# Editing a nanobody against an extradiol dioxygenase LigA domain protein

The target is an extradiol ring-cleavage dioxygenase LigAB LigA subunit domain-containing protein from Chloroflexota.

Target sequence: MSVYAIHKLLWLSEEDSEFRARLQSDPEEAMKGFAFTAEEVQALRNGDVHTLHQWGVSNFLMRVMPMHGLFGMTNETYRERIGKESPRLQV

Starting nanobody, numbered sequentially along the chain: QVQLQESGGGLVQPGGSLRLSCAASGSTISDNALGWYRQAPGKQRELVAAIDSERITFYADSVKGRFTISRDNAKNTVYLQMNSLKPEDTAVYYCTAWTDDTFAKYWGQGTQVTVSS

Structure prediction before any mutation:
């Protein structure tokens, strides 16, 4: 599994306001432009930043999610779910 | 309260290299996620590289393989090594930091990089 596509989606959500608006309004359709696995789609759909962090998604990019309300995230839910100092999966 | 100050910008010929530094003060950066953005005239600001507190890196496709982000927590500093520079890299480069305690993104004042013959 590569976190590249997840990073690209998060980067694009910051860089491209049109893509960001689509991701905010219709996240399922926006994700179809990426080659996500079902497991990756589920983690994004649910705002499961704990799992994303375990997979090695950059903390810098994950904070974009609550900043723009992506996948229904808020600062409060991000704080609850990330579980500060969660270990990353070993490769 | 983190203050960020960039340095190392300047005028360079295409194909050249520059190393940007971003010194942090007011707080240590060891638990921060750090990044470099750039903004060219008339364009939107673009994240070009990031390094988190666990040293996971990200690079925009436009700079991947040419730029390297690094951090020296002991010196409270983040770096951007820029190689094989192109005119398209001309921009003001900004250092940024995310903090856990406020979820705030902090910005430096920027340093100009100009790639021109």
């Amino acid at each position: 599994m590569s976190v590249y596509a997840i990073h690209k989606l998060l980067w694009l959500s910051e860089e491209d306001s049109e893509f960001r608006a689509r991701l905010q309004s219709d996240p399922e359709e926006a994700m179809k432009g990426f080659a996500f696995t079902a497991e990756e789609v589920q983690a994004l759909r649910n705002g499961d930043v704990h799992t994303l962090h375990q997979w090695g998604v950059s903390n810098f990019l994950m904070r974009v999610m609550p900043m723009h309300g992506l996948f229904g995230m808020t600062n409060e839910t991000y704080r609850e779910r990330i579980g500060k100092e969660s270990p990353r999966l070993q490769v | 309260q983190v203050q960020l100050q960039e340095s190392g910008g300047g005028l360079v010929q295409p194909g050249g290299s520059l190393r940007l530094s971003c010194a942090a003060s007011g707080s240590t950066i060891s638990d921060n996620a750090l990044g470099w953005y750039r903004q060219a005239p008339g364009k939107q600001r673009e994240l070009v590289a990031a390094i988190d507190s666990e040293r996971i890196t990200f690079y925009a496709d436009s700079v991947k393989g040419r730029f390297t982000i690094s951090r020296d927590n002991a010196k409270n500093t983040v770096y951007l090594q820029m190689n094989s520079l192109k005119p398209e890299d001309t921009a003001v480069y900004y250092c940024t930091a995310w903090t856990d305690d406020t979820f705030a993104k902090y910005w430096g004042q920027g340093t100009q990089v100009t790639v021109s013959s």

All structures and outcomes here were computed, not measured, with each effect judged by comparing predicted interfaces.

1. The first round paired A50K/F103H, and the variant ranked far below the starting nanobody. A50 in CDR2 had rested against the target's F60, while F103 in CDR3 had covered target N75, Y78 and R79. The variant could not be placed reliably on the target. A lysine beside a phenyl ring and a smaller, more polar ring at 103 were both plausible liabilities, so the start remained the working design.

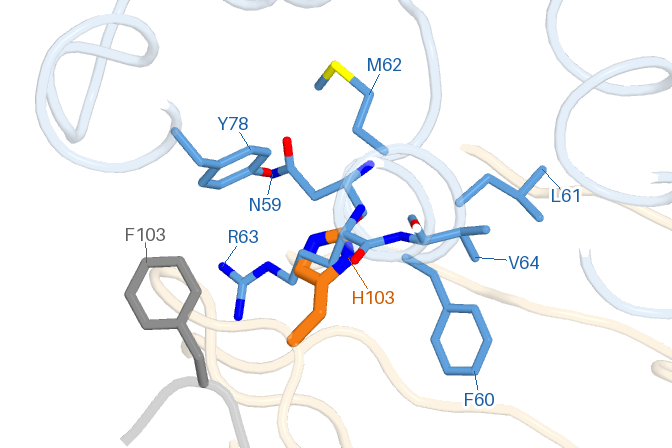
F103H overlaid on the earlier pose near target F60, R63 and Y78, with the old side chain gray, the new one orange and target residues blue. The close-ups each come from a single predicted structure, whose polar contacts are dashed; the text counts only contacts that most of the models share.

2. With I56H the modelled interface improved. The CDR2 isoleucine had lain against target S58 and R88. Histidine kept S58, added target G56, and both packed against and hydrogen-bonded to target H53. Binder D52 and E54 also engaged H53, giving up their salt bridges to R88. A ring able to hydrogen-bond probably suited this polar patch better than a purely aliphatic group. The edit entered the working design.

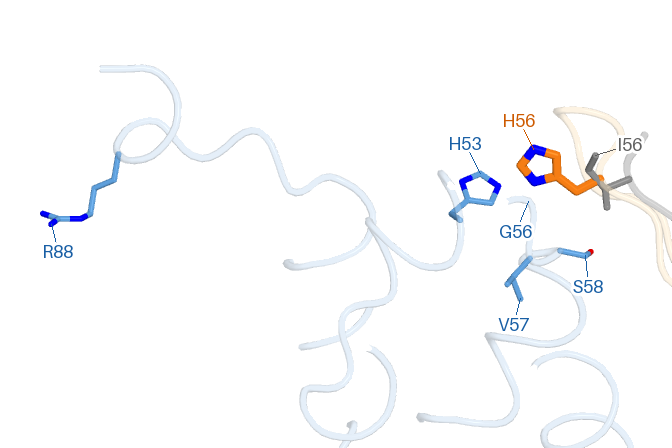
I56H with target H53, G56, V57, S58 and R88.

3. D52N scored far below the working design. The CDR2 aspartate had been hydrogen-bonded to target H53 and to the backbone of target N59, and with asparagine no dependable complex emerged. The two side chains are almost the same size, which suggested that the charge, or having both oxygens available as acceptors, mattered here. D52 stayed.

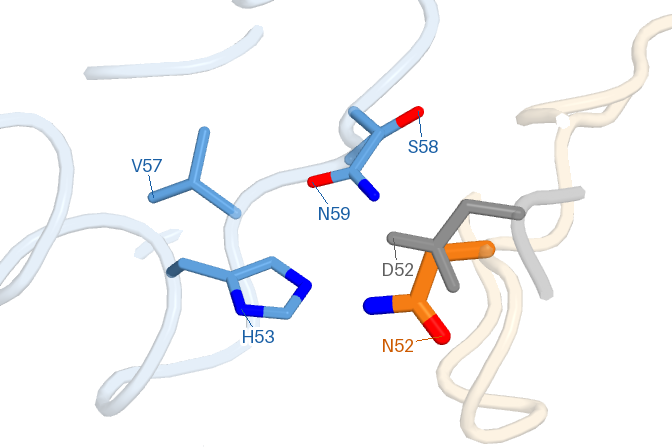
D52N beside target H53, V57, S58 and N59.

4. Under F58M/F103Q, the modelled interface deteriorated sharply. Binder F58 in CDR2 had nestled among target H7, W11 and L61, and binder F103 had lain across target R63, N75 and Y78. The prediction left the variant's position uncertain. Swapping rigid rings for flexible chains may have weakened either patch or both, and neither edit was kept.

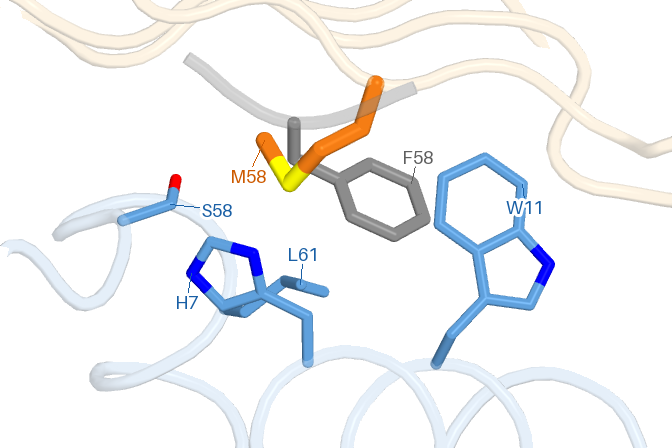
F58M among target H7, W11, S58 and L61.

5. A33Y, in CDR1, ranked much lower and was dropped. Alanine had touched target N59 and F60. Tyrosine kept those contacts, hydrogen-bonded to N59 and reached target R63, but binder D100 lost its salt bridge to R63 and binder F103 came away from target Y78. The larger ring apparently made its own contacts at the expense of CDR3.

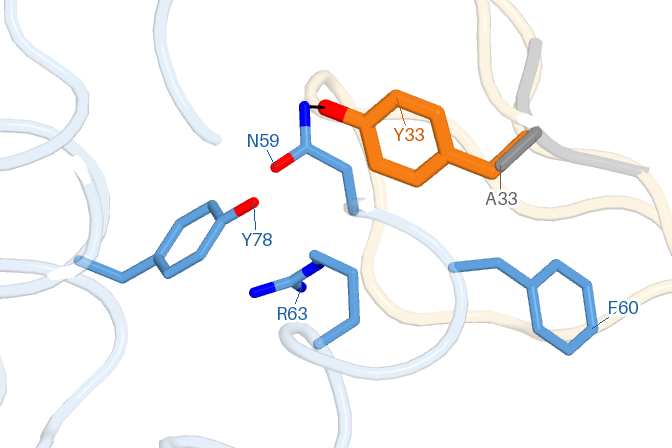
A33Y with target N59, F60, R63 and Y78.

6. A50G also scored well below the working design. Without the alanine methyl group, position 50 only grazed target F60, and the binder's framework Y37 lost its contact with that ring too. A new backbone hydrogen bond from binder H56 to target S58 did not compensate. The methyl probably completed a snug seat for F60, and it was retained.

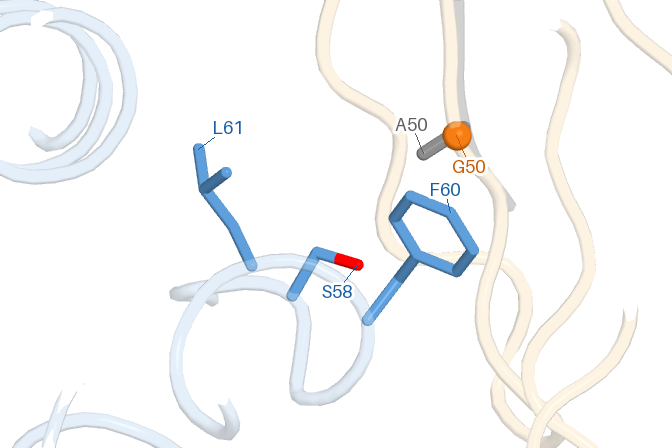
A50G next to target S58, F60 and L61.

7. L34G/D52T ranked far lower, and both edits were discarded. L34 in CDR1 had made only marginal contact with target F60, whereas D52 had supplied hydrogen bonds to target H53 and N59. No trustworthy pose was found. Losing the carboxylate fitted the result of round 3, although removing a leucine that normally points into the nanobody core could also have contributed.

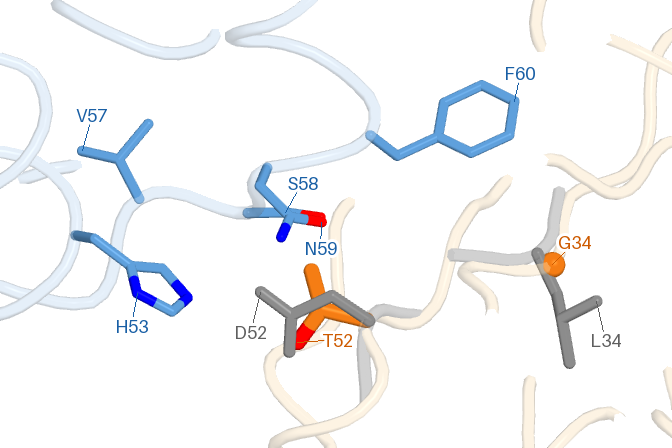
L34G/D52T overlaid on the earlier pose, with target H53, S58, N59 and F60.

8. The modelled interface deteriorated greatly with F58L/K105Y. Binder F58 had packed against target H7, W11 and L61, while K105 in CDR3 had only brushed target F60. The variant had no well-defined placement and was set aside. As in round 4, a nonaromatic hydrophobe at 58 accompanied a large drop, hinting that the ring mattered, but each case included another edit.

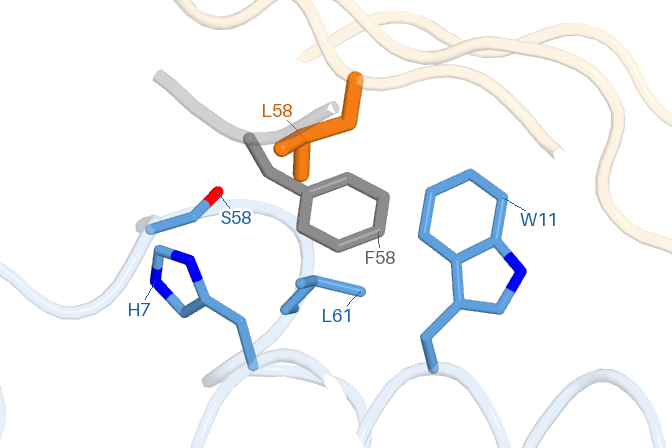
F58L with target H7, W11, S58 and L61.

9. W98Y/T102G, both in CDR3, scored above the working design and replaced it. Tryptophan had contacted target F60, R63 and M67, and tyrosine kept F60 and R63. T102 had made no consistent contact, but glycine formed a backbone hydrogen bond to R63, while binder D100 lost its salt bridge to that arginine. A smaller ring and a more pliable backbone may have helped the loop settle around R63, though their contributions could not be separated.

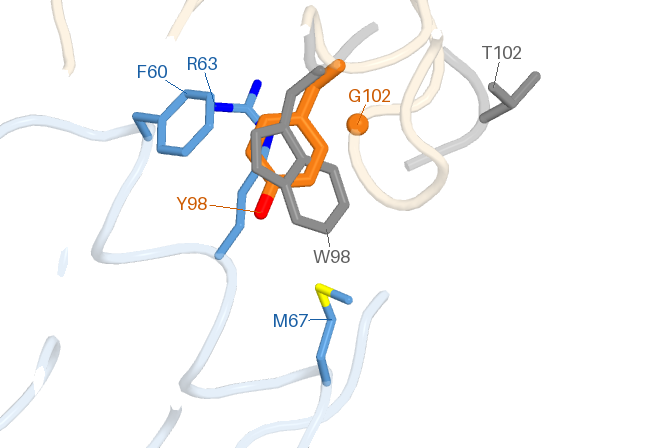
W98Y/T102G with target F60, R63 and M67.

10. D52A/H56Y fell far below the new working design. Both original CDR2 residues had hydrogen-bonded to target H53, with D52 also holding the backbone of target N59 and H56 lying against target G56 and S58. The model could not settle on a complex. Alanine has no side-chain hydrogen bonding and tyrosine puts its polar group farther out, so either could have upset this cluster. Neither was adopted.

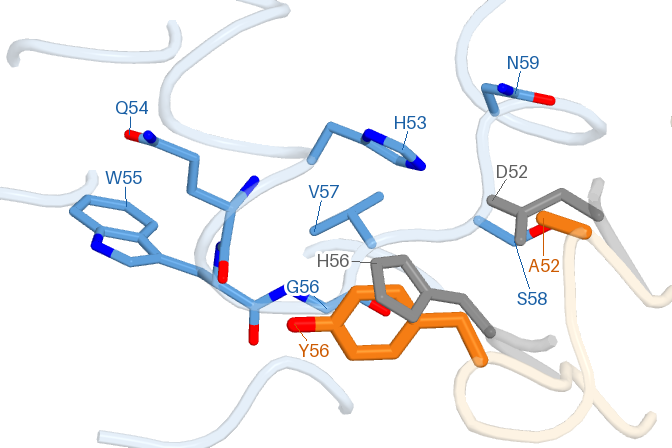
D52A/H56Y overlaid on the earlier pose, with target H53, G56, S58 and N59.

11. G102W/F103N ranked lower and was not kept. Tryptophan preserved glycine's backbone hydrogen bond to target R63 and added packing against target N59, R63, Y78 and I82. F103, however, had spanned target R63, P66, M67, N75, Y78 and R79, and asparagine offered only a hydrogen bond to R79. The new ring may have been an incomplete substitute for the old one.

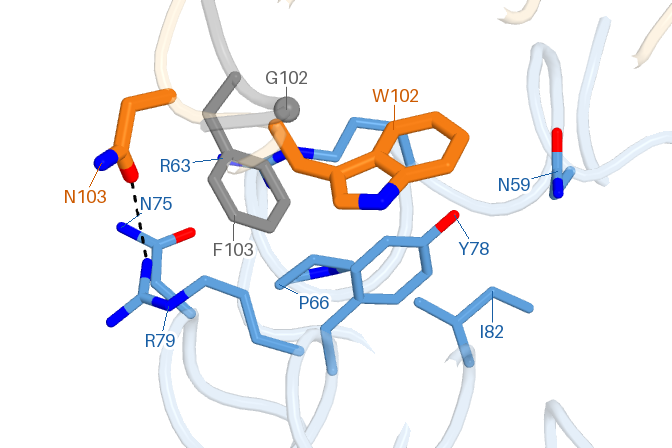
G102W/F103N with target N59, R63, P66, N75, Y78, R79 and I82.

12. D101S left the ranking essentially unchanged. The CDR3 aspartate had made a backbone hydrogen bond to target R79, which serine scarcely reached. Elsewhere, binder H56 gained a backbone hydrogen bond to target S58, and binder Y98 picked up target M67. The negative charge at 101 seemed dispensable, but with no clear gain the working design kept D101.

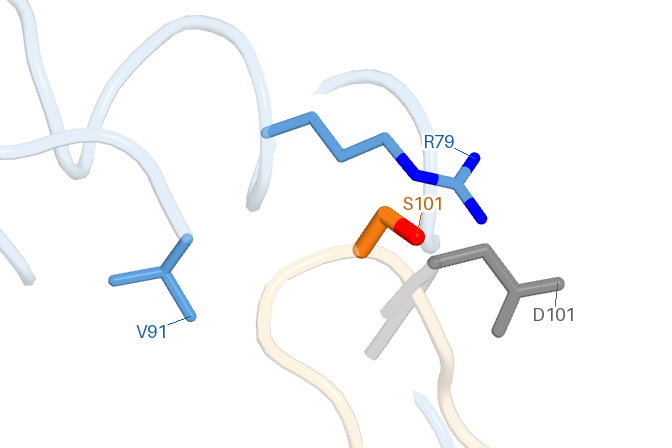
D101S near target R79 and V91.

13. For G35L, the modelled interface was far poorer. This CDR1 glycine had sat just within reach of target F60, and with leucine there the binder could not be positioned with confidence. The apparent gap was probably too small for a branched side chain, which may have intruded on the space F60 needed. Glycine stayed.

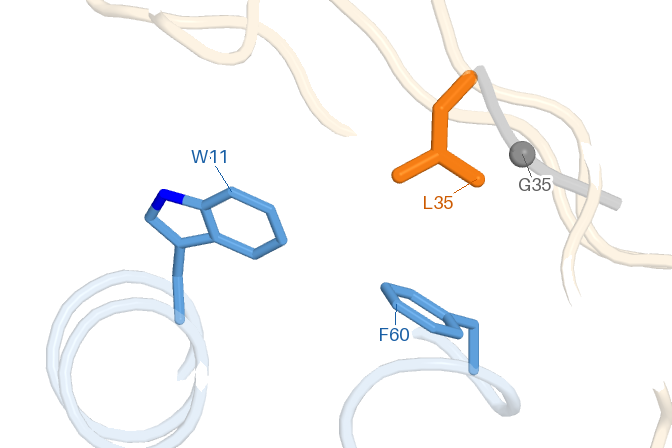
G35L beside target W11 and F60.

14. H56K/Y98F scored far below the working design, which was left as it was. Binder H56 had hydrogen-bonded to target H53 and packed along target G56 and S58, while binder Y98 had leaned on target F60 and R63. No reliable arrangement was predicted. Replacing the histidine ring with a flexible cation was the more drastic chemical change, but the missing tyrosine hydroxyl could not be ruled out.

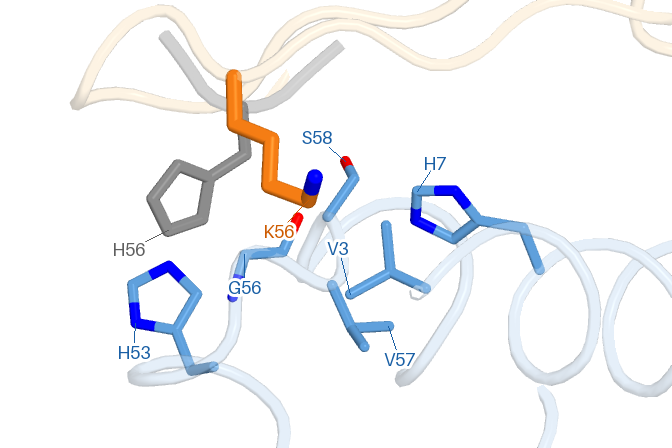
H56K overlaid on the earlier pose, with target H7, H53, G56 and S58.

15. Y98I on its own ranked much lower and was rejected. Isoleucine touched target F60 and R63 just as tyrosine had, so the contacts did not explain the drop. One possibility was that a flat aromatic face fitted against the phenyl ring and the arginine better than a branched aliphatic chain.

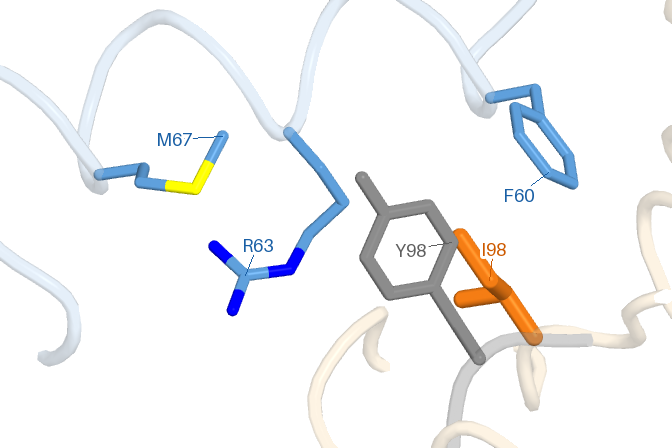
Y98I with target F60, R63 and M67.

16. With G35A/A50I the modelled interface deteriorated. A35 now packed against target F60, which glycine had hardly met, and I50 extended alanine's F60 contact to target W11 and L61. Binder Q44 and S53 gained hydrogen bonds to target S17 and N59, respectively. However, binder D52 lost its hydrogen bonds to target H53 and N59, and binder L47 left target L61. The added bulk may have shifted the binder away from a better fit, and the pair was not carried forward.

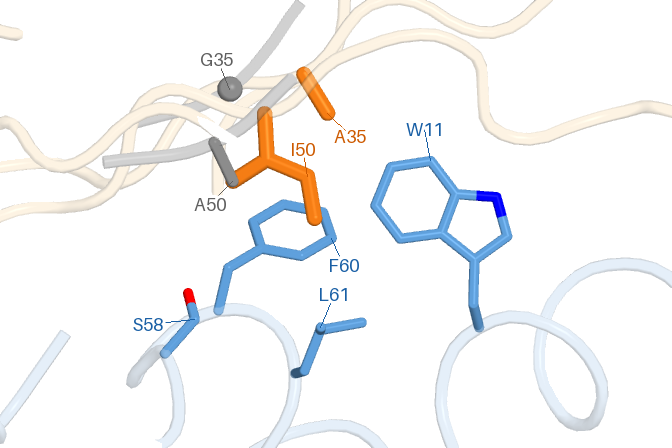
G35A/A50I with target W11, S58, F60 and L61.

17. D52G/Y98A ranked far lower and was discarded. Glycine lacked the aspartate's hydrogen bonds and only skimmed target S58 and N59, while A98 kept target R63 but lost target F60. Binder H56 traded its hydrogen bond to target H53 for one to the backbone of target G56, and binder F103 lost target Y78. Both positions had been sensitive to single edits, so both truncations probably contributed.

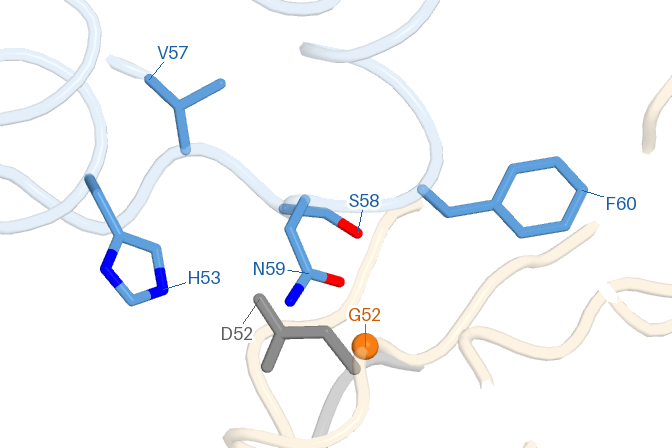
D52G with target H53, V57, S58, N59 and F60.

18. N32L/D101S scored above the working design and was carried forward. Neither asparagine nor leucine at CDR1 position 32 made a lasting target contact, and S101 this time kept the backbone hydrogen bond to target R79. Binder Y37 gained packing against target E14, and binder Y98 against target M67. Because D101S alone had been neutral, the gain probably required N32L, alone or in combination. The contacts did not show how, though an indirect effect on loop shape was possible.

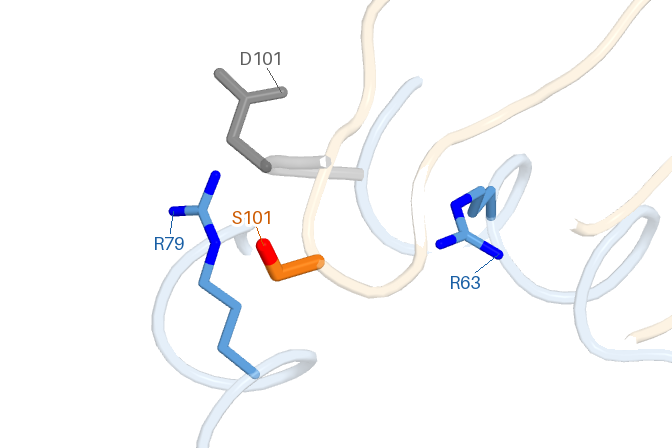
D101S with target R63 and R79.

The best design overall carried N32L/I56H/W98Y/D101S/T102G. It ranked far above the start, and its interface was predicted with confidence.

Final nanobody: QVQLQESGGGLVQPGGSLRLSCAASGSTISDLALGWYRQAPGKQRELVAAIDSERHTFYADSVKGRFTISRDNAKNTVYLQMNSLKPEDTAVYYCTAYTDSGFAKYWGQGTQVTVSS

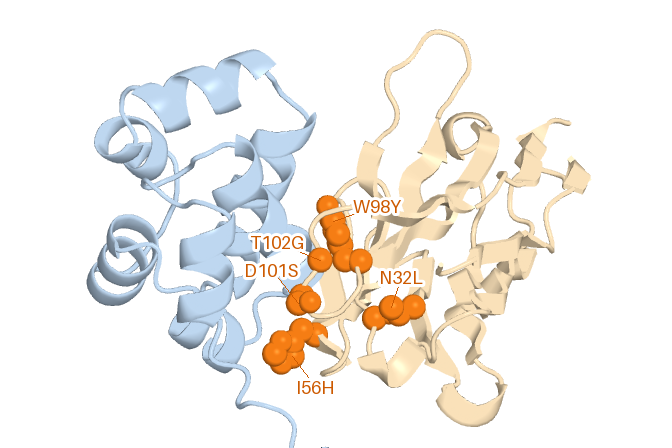
The final complex, with the target pale blue, the binder pale orange and the side chains that differ from the start as orange spheres.

The predictions favor a close-fitting hydrophobic seat for target F60, formed by binder A33, Y37, L47, A50 and Y98. Keep alanine at 33 and 50 and glycine at nearby 35: added bulk ranked lower even when it made new contacts, and so did trimming 50 to glycine. At 98 they favor an aromatic ring, with tyrosine in the best design.

Around target H53 and the G56–N59 stretch, they favor aspartate at binder 52 and histidine at 56. Even asparagine was a poor substitute for D52. Along the target helix bearing H7 and W11, binder F58 is worth keeping, although it was only changed alongside other edits. Framework contacts also carried this side, with L47 and A60 on target W11, Y37 on target E14, and D61 on target Y4 and K8, but these positions were never varied.

For CDR3, the predictions favor a loop that offers backbone hydrogen bonds to target R63 and R79, with phenylalanine at 103 spread across target P66, M67, N75 and Y78. Every variant with a polar residue at 103 ranked lower, though always in a paired edit. Avoid trading these fitted contacts for extra bulk, and do not assume that salt bridges must be preserved, since the design improved while giving up those to target R88 and R63.